Student: How can a small protein grip the exposed edge of a sheet, where backbone groups need hydrogen-bond partners and charged side chains lie beside greasy ones? That is the problem at this site on an acyl-CoA thioesterase from Micrococcaceae, and the binder is a 64-residue miniprotein.

Target sequence: MTTGSPFLDDDGRLAVDVYVPLRWKDMDAYGHINNIQVVQLMEEARVAAFGVPVGSGSDAEADLAPLDLTVGAGEGVRVFVSEHRVKYRAQMKYRAKPVRVRVSIDQAKGASVHVGYKMHDGVDDALLVTATSVMVYVDAETGRPMRLTDKQRKALTGGQ

Starting binder: QYYYDLDNFDFDTVTYSLLRKYKEKFMILRQFIYDGYLYVDLRFKDENGEYEYEITSLVFDLNQ

In silico complex, binder last:
């Protein structure tokens, strides 16, 4: 799985391109990837863009990821996905080439970040999927939402 | 079109509670639970009041 360097997209959002391999076993009889597999592709892209979820809060893993969801967060903060919204624009064909997933930080508000995804066919670059995930910052001990600071919001959104 | 794929889950209560924050009009096509997530497949209405051809999945973590 290949991950590009971070950039600001045309809307001023922090973004990165992640190239996620498709699996032969996920293909149906017509050569298409089943829609249920798209959420797994989103997870793979999220791990590449932000790093593995860290139980200990290891800074080494955050330093390797191109985007940092934990900027300004204390040691007792966890980030989890509460929901996805996934729009299927076109059928995803199986390809030997990876699907290109553009992962972006679309907004930071309250105790949450909205992560955007655009998935493009690895051969013809057709737009296949647009999606968002709501990721919530919580106190690991109590499970209660933890409001982002102004400094955190600015860092997550590139100053937006 | 409206589908259920479950016993004992109260889709009416849980789904409508979760969907209250969406202001768009929609038609639910199916609902199911897979791997601890609630999937709600639907079509939103477009600006002309017609249901979009593209299907949207709303996916919720039931374990939070």
């Amino acid at each position: 799985m290949t991950t590009g360097s971070p950039f600001l997209d045309d809307d001023g959002r922090l973004a990165v391109d992640v190239y996620v391999p498709l699996r032969w076993k996920d293909m149906d009889a017509y050569g298409h990837i089943n829609n249920i597999q798209v959420v797994q592709l989103m997870e793979e892209a999220r791990v590449a863009a932000f790093g593995v979820p860290v139980g200990s809060g290891s800074d080494a893993e955050a330093d390797l990821a191109p985007l940092d969801l934990t900027v300004g967060a204390g040691e007792g903060v966890r980030v989890f996905v509460s929901e996805h919204r996934v729009k299927y624009r076109a059928q995803m064909k199986y390809r030997a080439k990876p699907v290109r997933v553009r992962v972006s930080i679309d907004q930071a508000k309250g105790a949450s970040v909205h992560v955007g995804y655009k998935m493009h066919d690895g051969v013809d670059d057709a737009l296949l999927v647009t999606a968002t995930s709501v990721m919530v910052y919580v106190d690991a001990e109590t499970g209660r939402p933890m409001r982002l600071t102004d400094k955190q919001r600015k860092a997550l959104t590139g100053g937006q | 079109q409206y589908y259920y794929d479950l016993d004992n889950f109260d889709f009416d209560t849980v789904t409508y509670s979760l969907l209250r924050k969406y202001k768009e009009k929609f038609m639910i096509l199916r609902q199911f639970i897979y791997d601890g997530y609630l999937y709600v497949d639907l079509r939103f209405k477009d600006e002309n009041g017609e249901y979009e051809y593209e299907i949207t999945s709303l996916v919720f973590d039931l374990n939070q």

Tutor: The binder lays its third strand along the target's His84 to Tyr88, while its other strands cover the helical target residues Ile36 and Val39. All structures and binding changes here are computed, not measured. Each design is compared with the parent sequence, meaning the best so far.

Student: Binder Glu24 forms a salt bridge with target Arg85, Phe44 rests against that arginine, and Glu54 lies against target Lys87 and Tyr88. Could E24D+F44Y+E54W give a tighter predicted hold?

Tutor: No, a far looser one, and no reliable bound arrangement emerges. Shortening one acid and removing another may weaken the match to this basic stretch, but the edits cannot be judged separately.

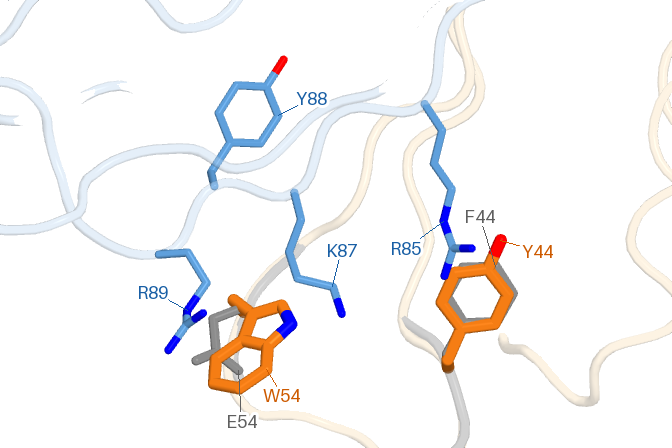
E54W and F44Y near target Arg85, Lys87, Tyr88 and Arg89, with old side chains gray, new ones orange and target residues blue. The close-ups each come from a single predicted structure, whose polar contacts are dashed; some don't hold up in repeat predictions, and the text doesn't count them.

Student: Tyr16, in the binder's helix, makes no lasting contact with the target. Does the Y16S variant outperform the parent sequence?

Tutor: Yes, it is predicted to bind better, and Y16S is carried forward. Serine makes no lasting contact either, so the interface does not explain the gain.

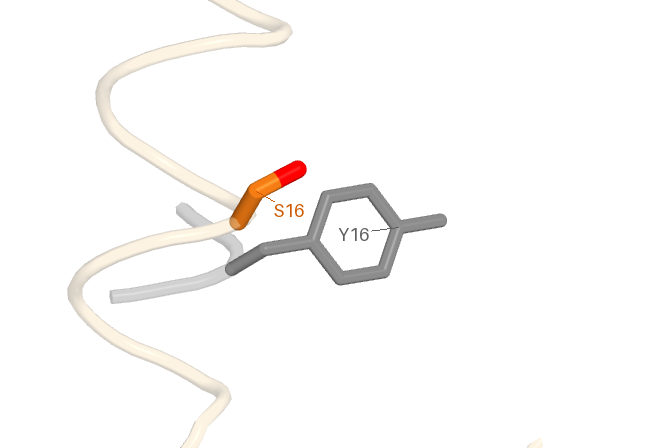
Y16S, with no target residue near enough to draw.

Student: Binder Val59 touches target Val39 and His84 and pairs its backbone with His84. Briefly: V59T and binding?

Tutor: It greatly impairs predicted binding, leaving no dependable placement. Threonine has nearly valine's shape but swaps a methyl for a hydroxyl, which is probably costly to bury here.

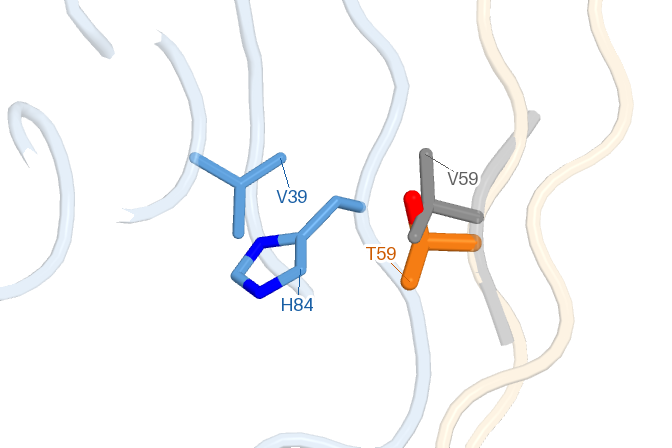
V59T beside target Val39 and His84.

Student: Binder Tyr39 covers target Ile36 and Val39. Tell me what Y39H does to affinity.

Tutor: It lowers predicted affinity. Histidine still meets Ile36 but loses Val39, so a smaller, more polar ring seems a poorer cover for this hydrophobic patch.

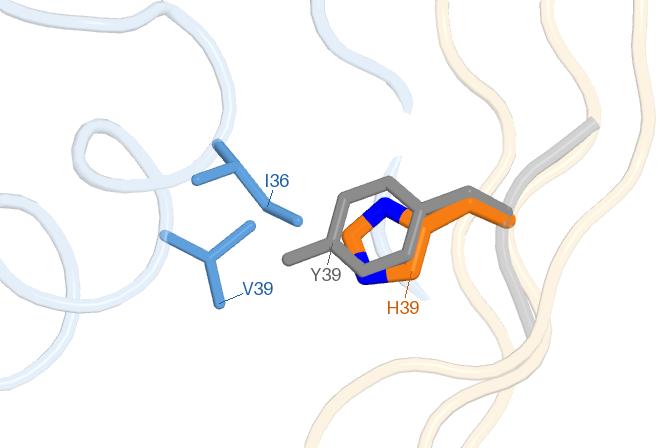
Y39H beside target Ile36 and Val39.

Student: Binder Lys23 and Asp41 have no persistent target contacts, while Glu52 pairs with target Lys87. What happens when the binder carries K23P+D41N+E52D?

Tutor: Predicted binding deteriorates. Asp52 keeps the salt bridge and the other positions stay out of contact, so the contacts reveal neither a cause nor a responsible edit.

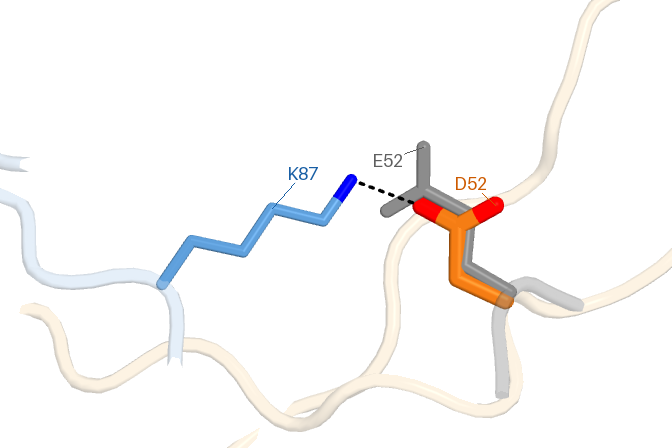
E52D beside target Lys87.

Student: Binder Tyr34 touches target Ile36, and Gln64 touches target Phe80. Binder Ser57 pairs its backbone with target Val86, and both hydrogen-bonds to and nestles against target Tyr88. Could Y34H+S57V+Q64V tighten the hold?

Tutor: No, the modelled hold is much looser. His34 and Val64 keep their partners, but Val57 lacks the hydrogen bond to Tyr88. Binder Tyr39 also slips off target Val39, and binder Ile55 stops resting on Tyr88. The missing hydroxyl may matter, though any of these edits could contribute.

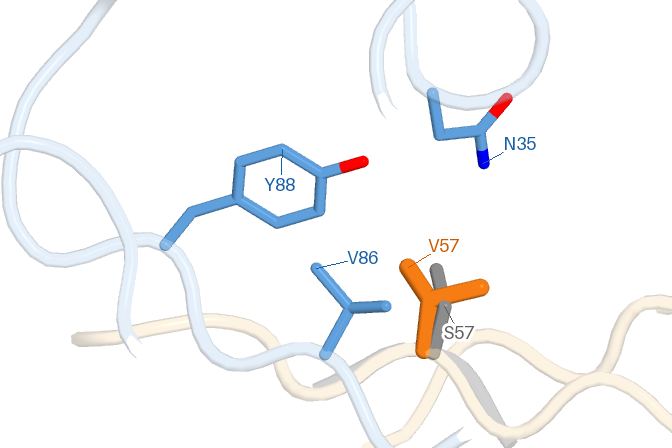
S57V among target Asn35, Val86 and Tyr88.

Student: Take binder Ser57 alone, with its bonds to target Val86 and Tyr88. Does the S57Q variant outperform the parent sequence?

Tutor: No, it is predicted to underperform badly. Glutamine keeps those bonds, and binder Thr56 gains contact with target Arg85 and Lys87. However, binder Ile55 loses its backbone bond and packing with Tyr88, and binder Glu24 loses Arg85. The longer side chain probably displaces its neighbours.

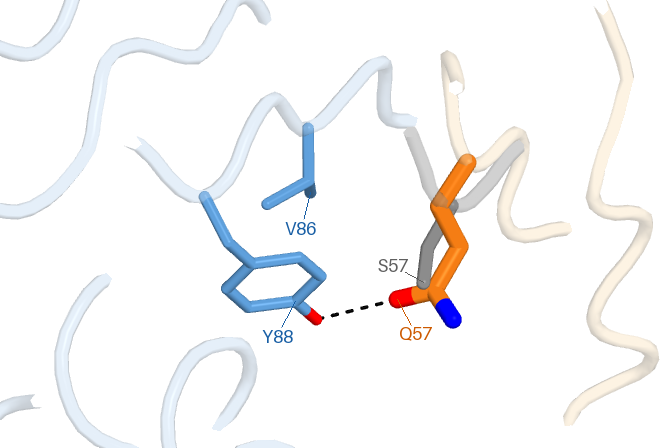
S57Q beside target Val86 and Tyr88.

Student: Binder Tyr37 grazes target Val39 and His84, Leu42 has no regular target contact, and Ser57 bonds to target Val86 and Tyr88. Briefly: Y37K+L42V+S57T and binding?

Tutor: Predicted binding is severely impaired. Thr57 preserves serine's contacts, and binder Asp41 gains a hydrogen bond to target Asn35. But neither Lys37 nor Val42 engages the target, and binder Ile55 no longer leans on Tyr88. Crowding at position 57 is plausible, though this combination cannot isolate it.

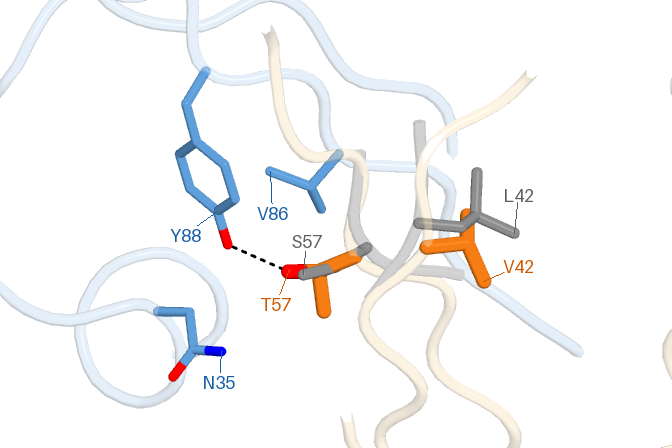
S57T and L42V near target Asn35, Val86 and Tyr88.

Student: Binder Ser57 pairs with target Val86 through its backbone. Tell me what S57P does to affinity.

Tutor: It sharply lowers the computed affinity, and the binder finds no convincing position. Proline lacks both a backbone NH and a hydroxyl, and its ring probably disrupts the strand pairing.

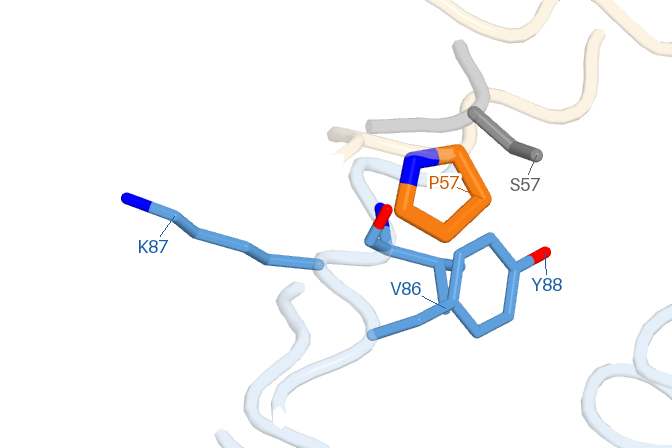
S57P laid onto the parent's pose, beside target Val86, Lys87 and Tyr88.

Student: In the parent sequence, Glu54 lies against target Lys87 and Tyr88 and forms a salt bridge with target Arg89. What happens with E54R?

Tutor: Binding is expected to deteriorate greatly. Arginine touches Lys87 and Arg89 and hydrogen-bonds to the backbone of Arg89, but the salt bridge and the Tyr88 contact disappear. A positive charge likely suits these basic neighbours poorly.

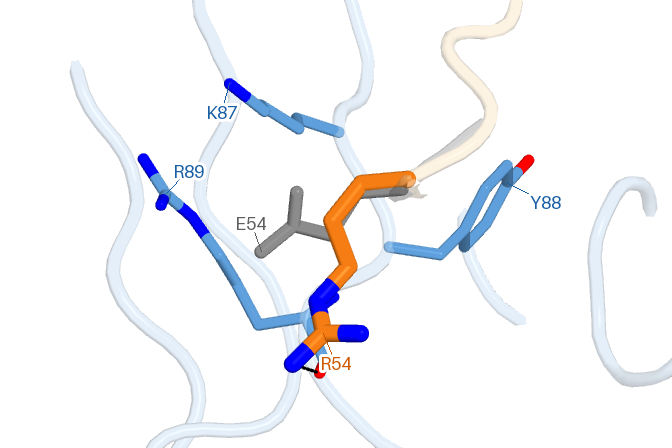
E54R beside target Lys87, Tyr88 and Arg89.

Student: Binder Tyr22 hydrogen-bonds to target Glu83. Could Y22K give a tighter hold?

Tutor: No, the predicted hold stays similar, so the parent sequence stands. Lys22 forms a salt bridge with Glu83, but binder Lys21 loses its own, and the new charge sits near target Arg85. Gains and losses seem to cancel.

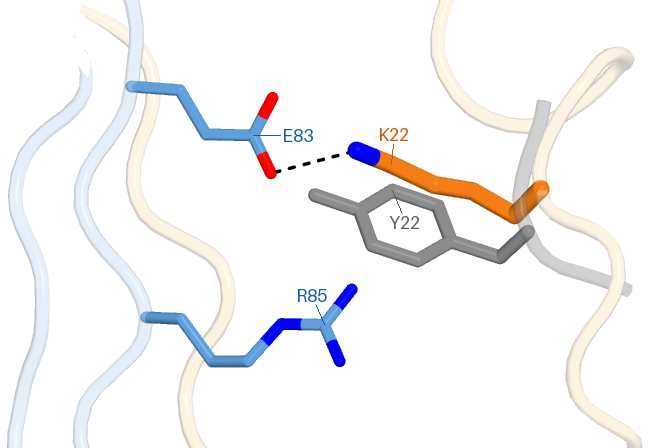
Y22K beside target Glu83 and Arg85.

Student: Binder Phe60 rests against target Glu83. Does the F60W variant outperform the parent sequence?

Tutor: Yes, it outperforms in the prediction, and F60W joins Y16S in the parent sequence. Tryptophan keeps the packing and adds a hydrogen bond to Glu83. Its broad ring and NH probably suit both the glutamate's carbon stem and its charged tip.

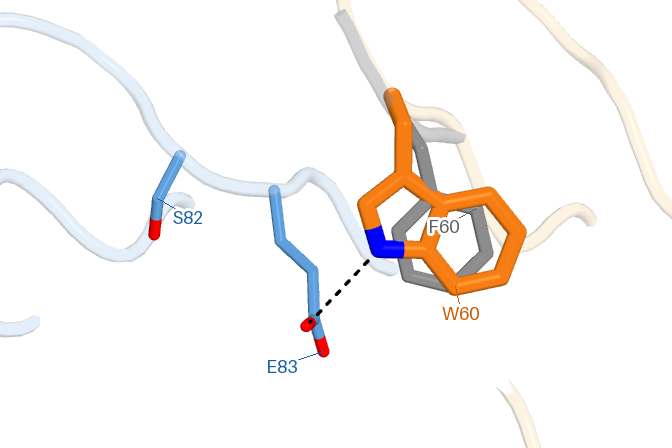
F60W beside target Ser82 and Glu83.

Student: Binder Tyr53 has no stable target contact, Leu58 touches target Arg85, and Val59 meets target Val39 and His84. Briefly: Y53K+L58I+V59I and binding?

Tutor: Predicted binding improves, and all three edits are kept. Lys53 stays out of contact, while Ile58 reaches target Glu83 as well as Arg85. Ile59 keeps its packing and backbone bond with His84 but loses Val39. Binder Tyr22 now also lies against Glu83 and Arg85. Isoleucine favors strands and may settle this region, but no single edit can take the credit.

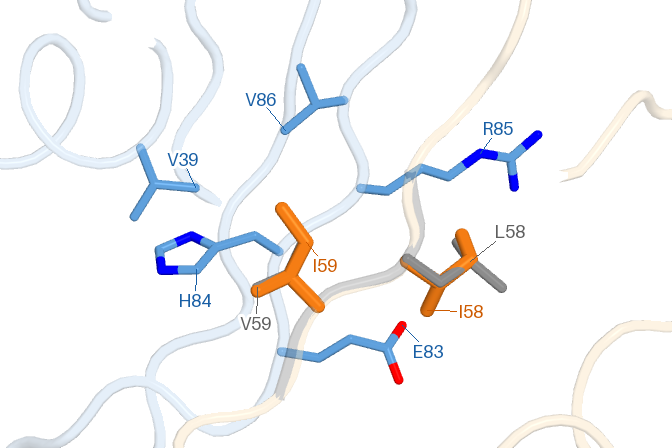
V59I and L58I among target Val39, Glu83, His84, Arg85 and Val86.

Student: Binder Tyr37 now rests on target Val39. Tell me what Y37W does to affinity.

Tutor: Modelled affinity falls. Tryptophan meets target Val81 and His84 instead, and binder Asp61 gains a backbone bond with target Ser82. Meanwhile binder Tyr22 and Ile58 lose their packing against target Glu83. The larger ring apparently shifts the fit, trading away more useful contacts.

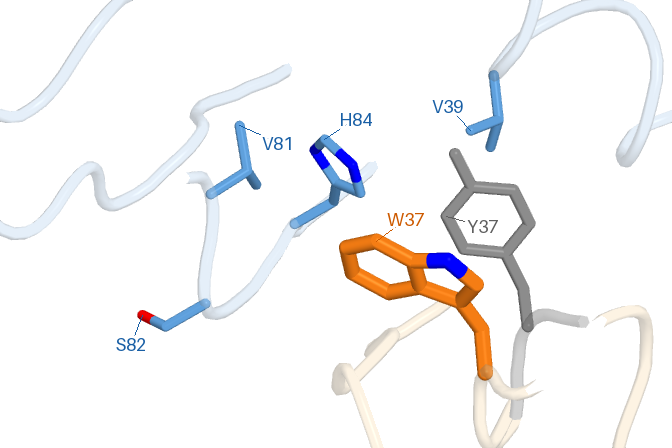
Y37W among target Val39, Val81, Ser82 and His84.

Student: Binder Tyr22 hydrogen-bonds to target Glu83 and lies against both it and Arg85. What happens with Y22F?

Tutor: Predicted binding deteriorates. Phenylalanine retains only Arg85, and binder Glu24 and Phe44 lose their contacts with that arginine. Since lysine was tolerated in an earlier parent, what seems to count here is a polar group that can engage Glu83.

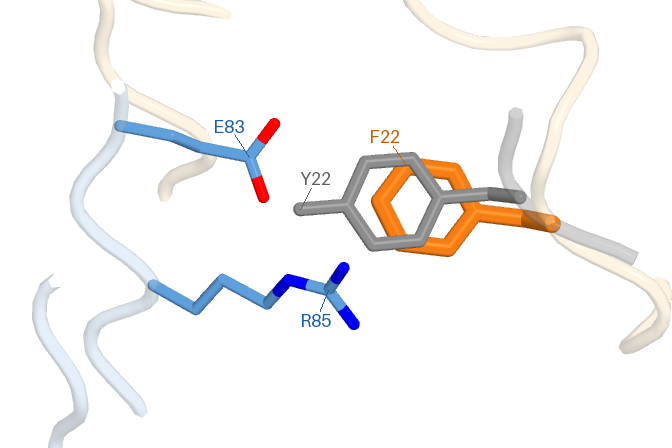
Y22F beside target Glu83 and Arg85.

Student: Binder Trp60 lies against target Glu83 and hydrogen-bonds to it. Could W60H tighten the hold?

Tutor: No, the predicted hold is far looser, with no trustworthy bound arrangement. Histidine can donate a hydrogen bond, yet phenylalanine, which cannot, supported a modelled interface. A sizeable hydrophobic ring therefore seems the basic need, with the bond a bonus.

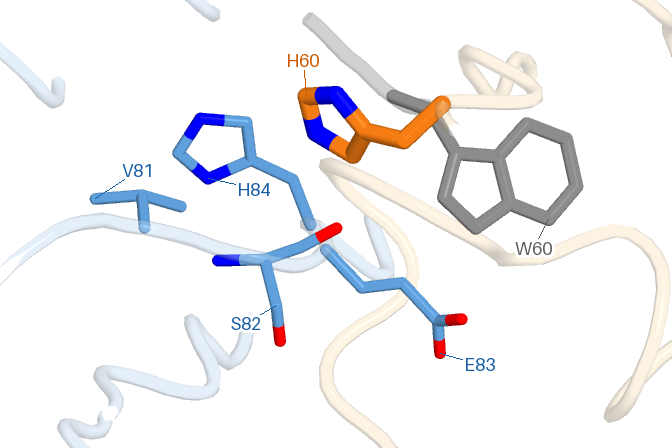
W60H laid onto the parent's pose, beside target Val81, Ser82, Glu83 and His84.

Student: Binder Ser57 still bonds to target Val86 and Tyr88. Does the S57N variant outperform the parent sequence?

Tutor: No, it is predicted to underperform by a wide margin, and its placement is uncertain. Polarity alone seems insufficient. Every replacement here is bulkier than serine, which suggests a tight space, although valine and threonine appear only alongside other edits.

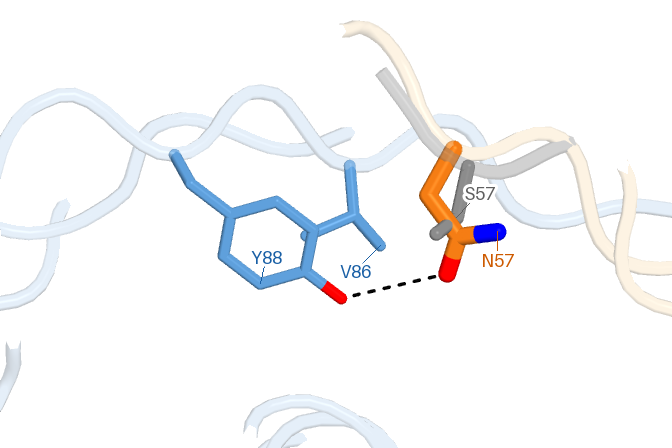
S57N beside target Val86 and Tyr88.

Student: Binder Ile58 sits against target Glu83 and Arg85. Briefly: I58Y and binding?

Tutor: It strongly impairs predicted binding. Tyrosine keeps only Arg85, which binder Thr56 now also touches. Binder Glu24 and Phe44 lose that arginine, and binder Tyr22 stops packing against Glu83. The ring probably crowds a cluster that accommodates leucine or isoleucine.

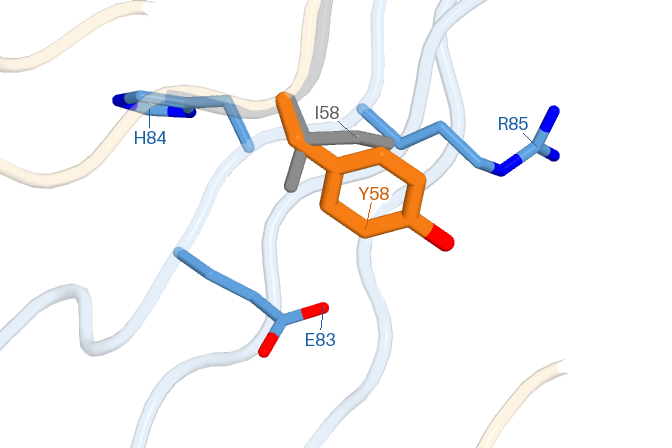
I58Y beside target Glu83, His84 and Arg85.

Student: Which design comes out best, and what does this target want?

Tutor: The best carries Y16S+Y53K+L58I+V59I+F60W. It is predicted to bind far better than the start, with a confidently modelled interface.

Final binder: QYYYDLDNFDFDTVTSSLLRKYKEKFMILRQFIYDGYLYVDLRFKDENGEYEKEITSIIWDLNQ

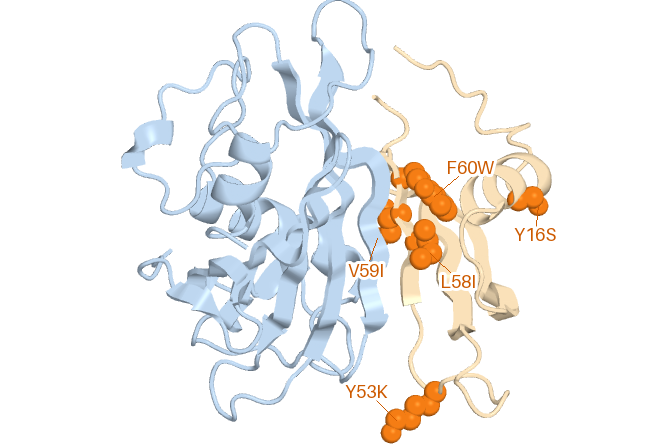
The final complex, with the target pale blue, the binder pale orange and side chains that differ from the start as orange spheres.

Tutor: The predictions favor backbone pairing of binder positions 55, 57 and 59 with target Tyr88, Val86 and His84. Along that stretch they favor a small serine at 57, aliphatic side chains such as isoleucine at 58 and 59, and tryptophan at 60 against target Glu83.

Around it, they favor a polar partner for Glu83 at binder position 22, and tyrosines at 37 and 39 over target Val39 and Ile36, which binder Phe32 and Tyr34 also cover. The best design keeps glutamates at 24, 52 and 54 facing the target's basic residues, though only 54 is edited alone.

On the binder, the predictions argue against bulk or proline at 57, an aromatic ring at 58, threonine at 59, histidine at 39 or 60, tryptophan at 37, phenylalanine at 22 and positive charge at 54. A new contact seems worth little if it dislodges the neighbouring ones.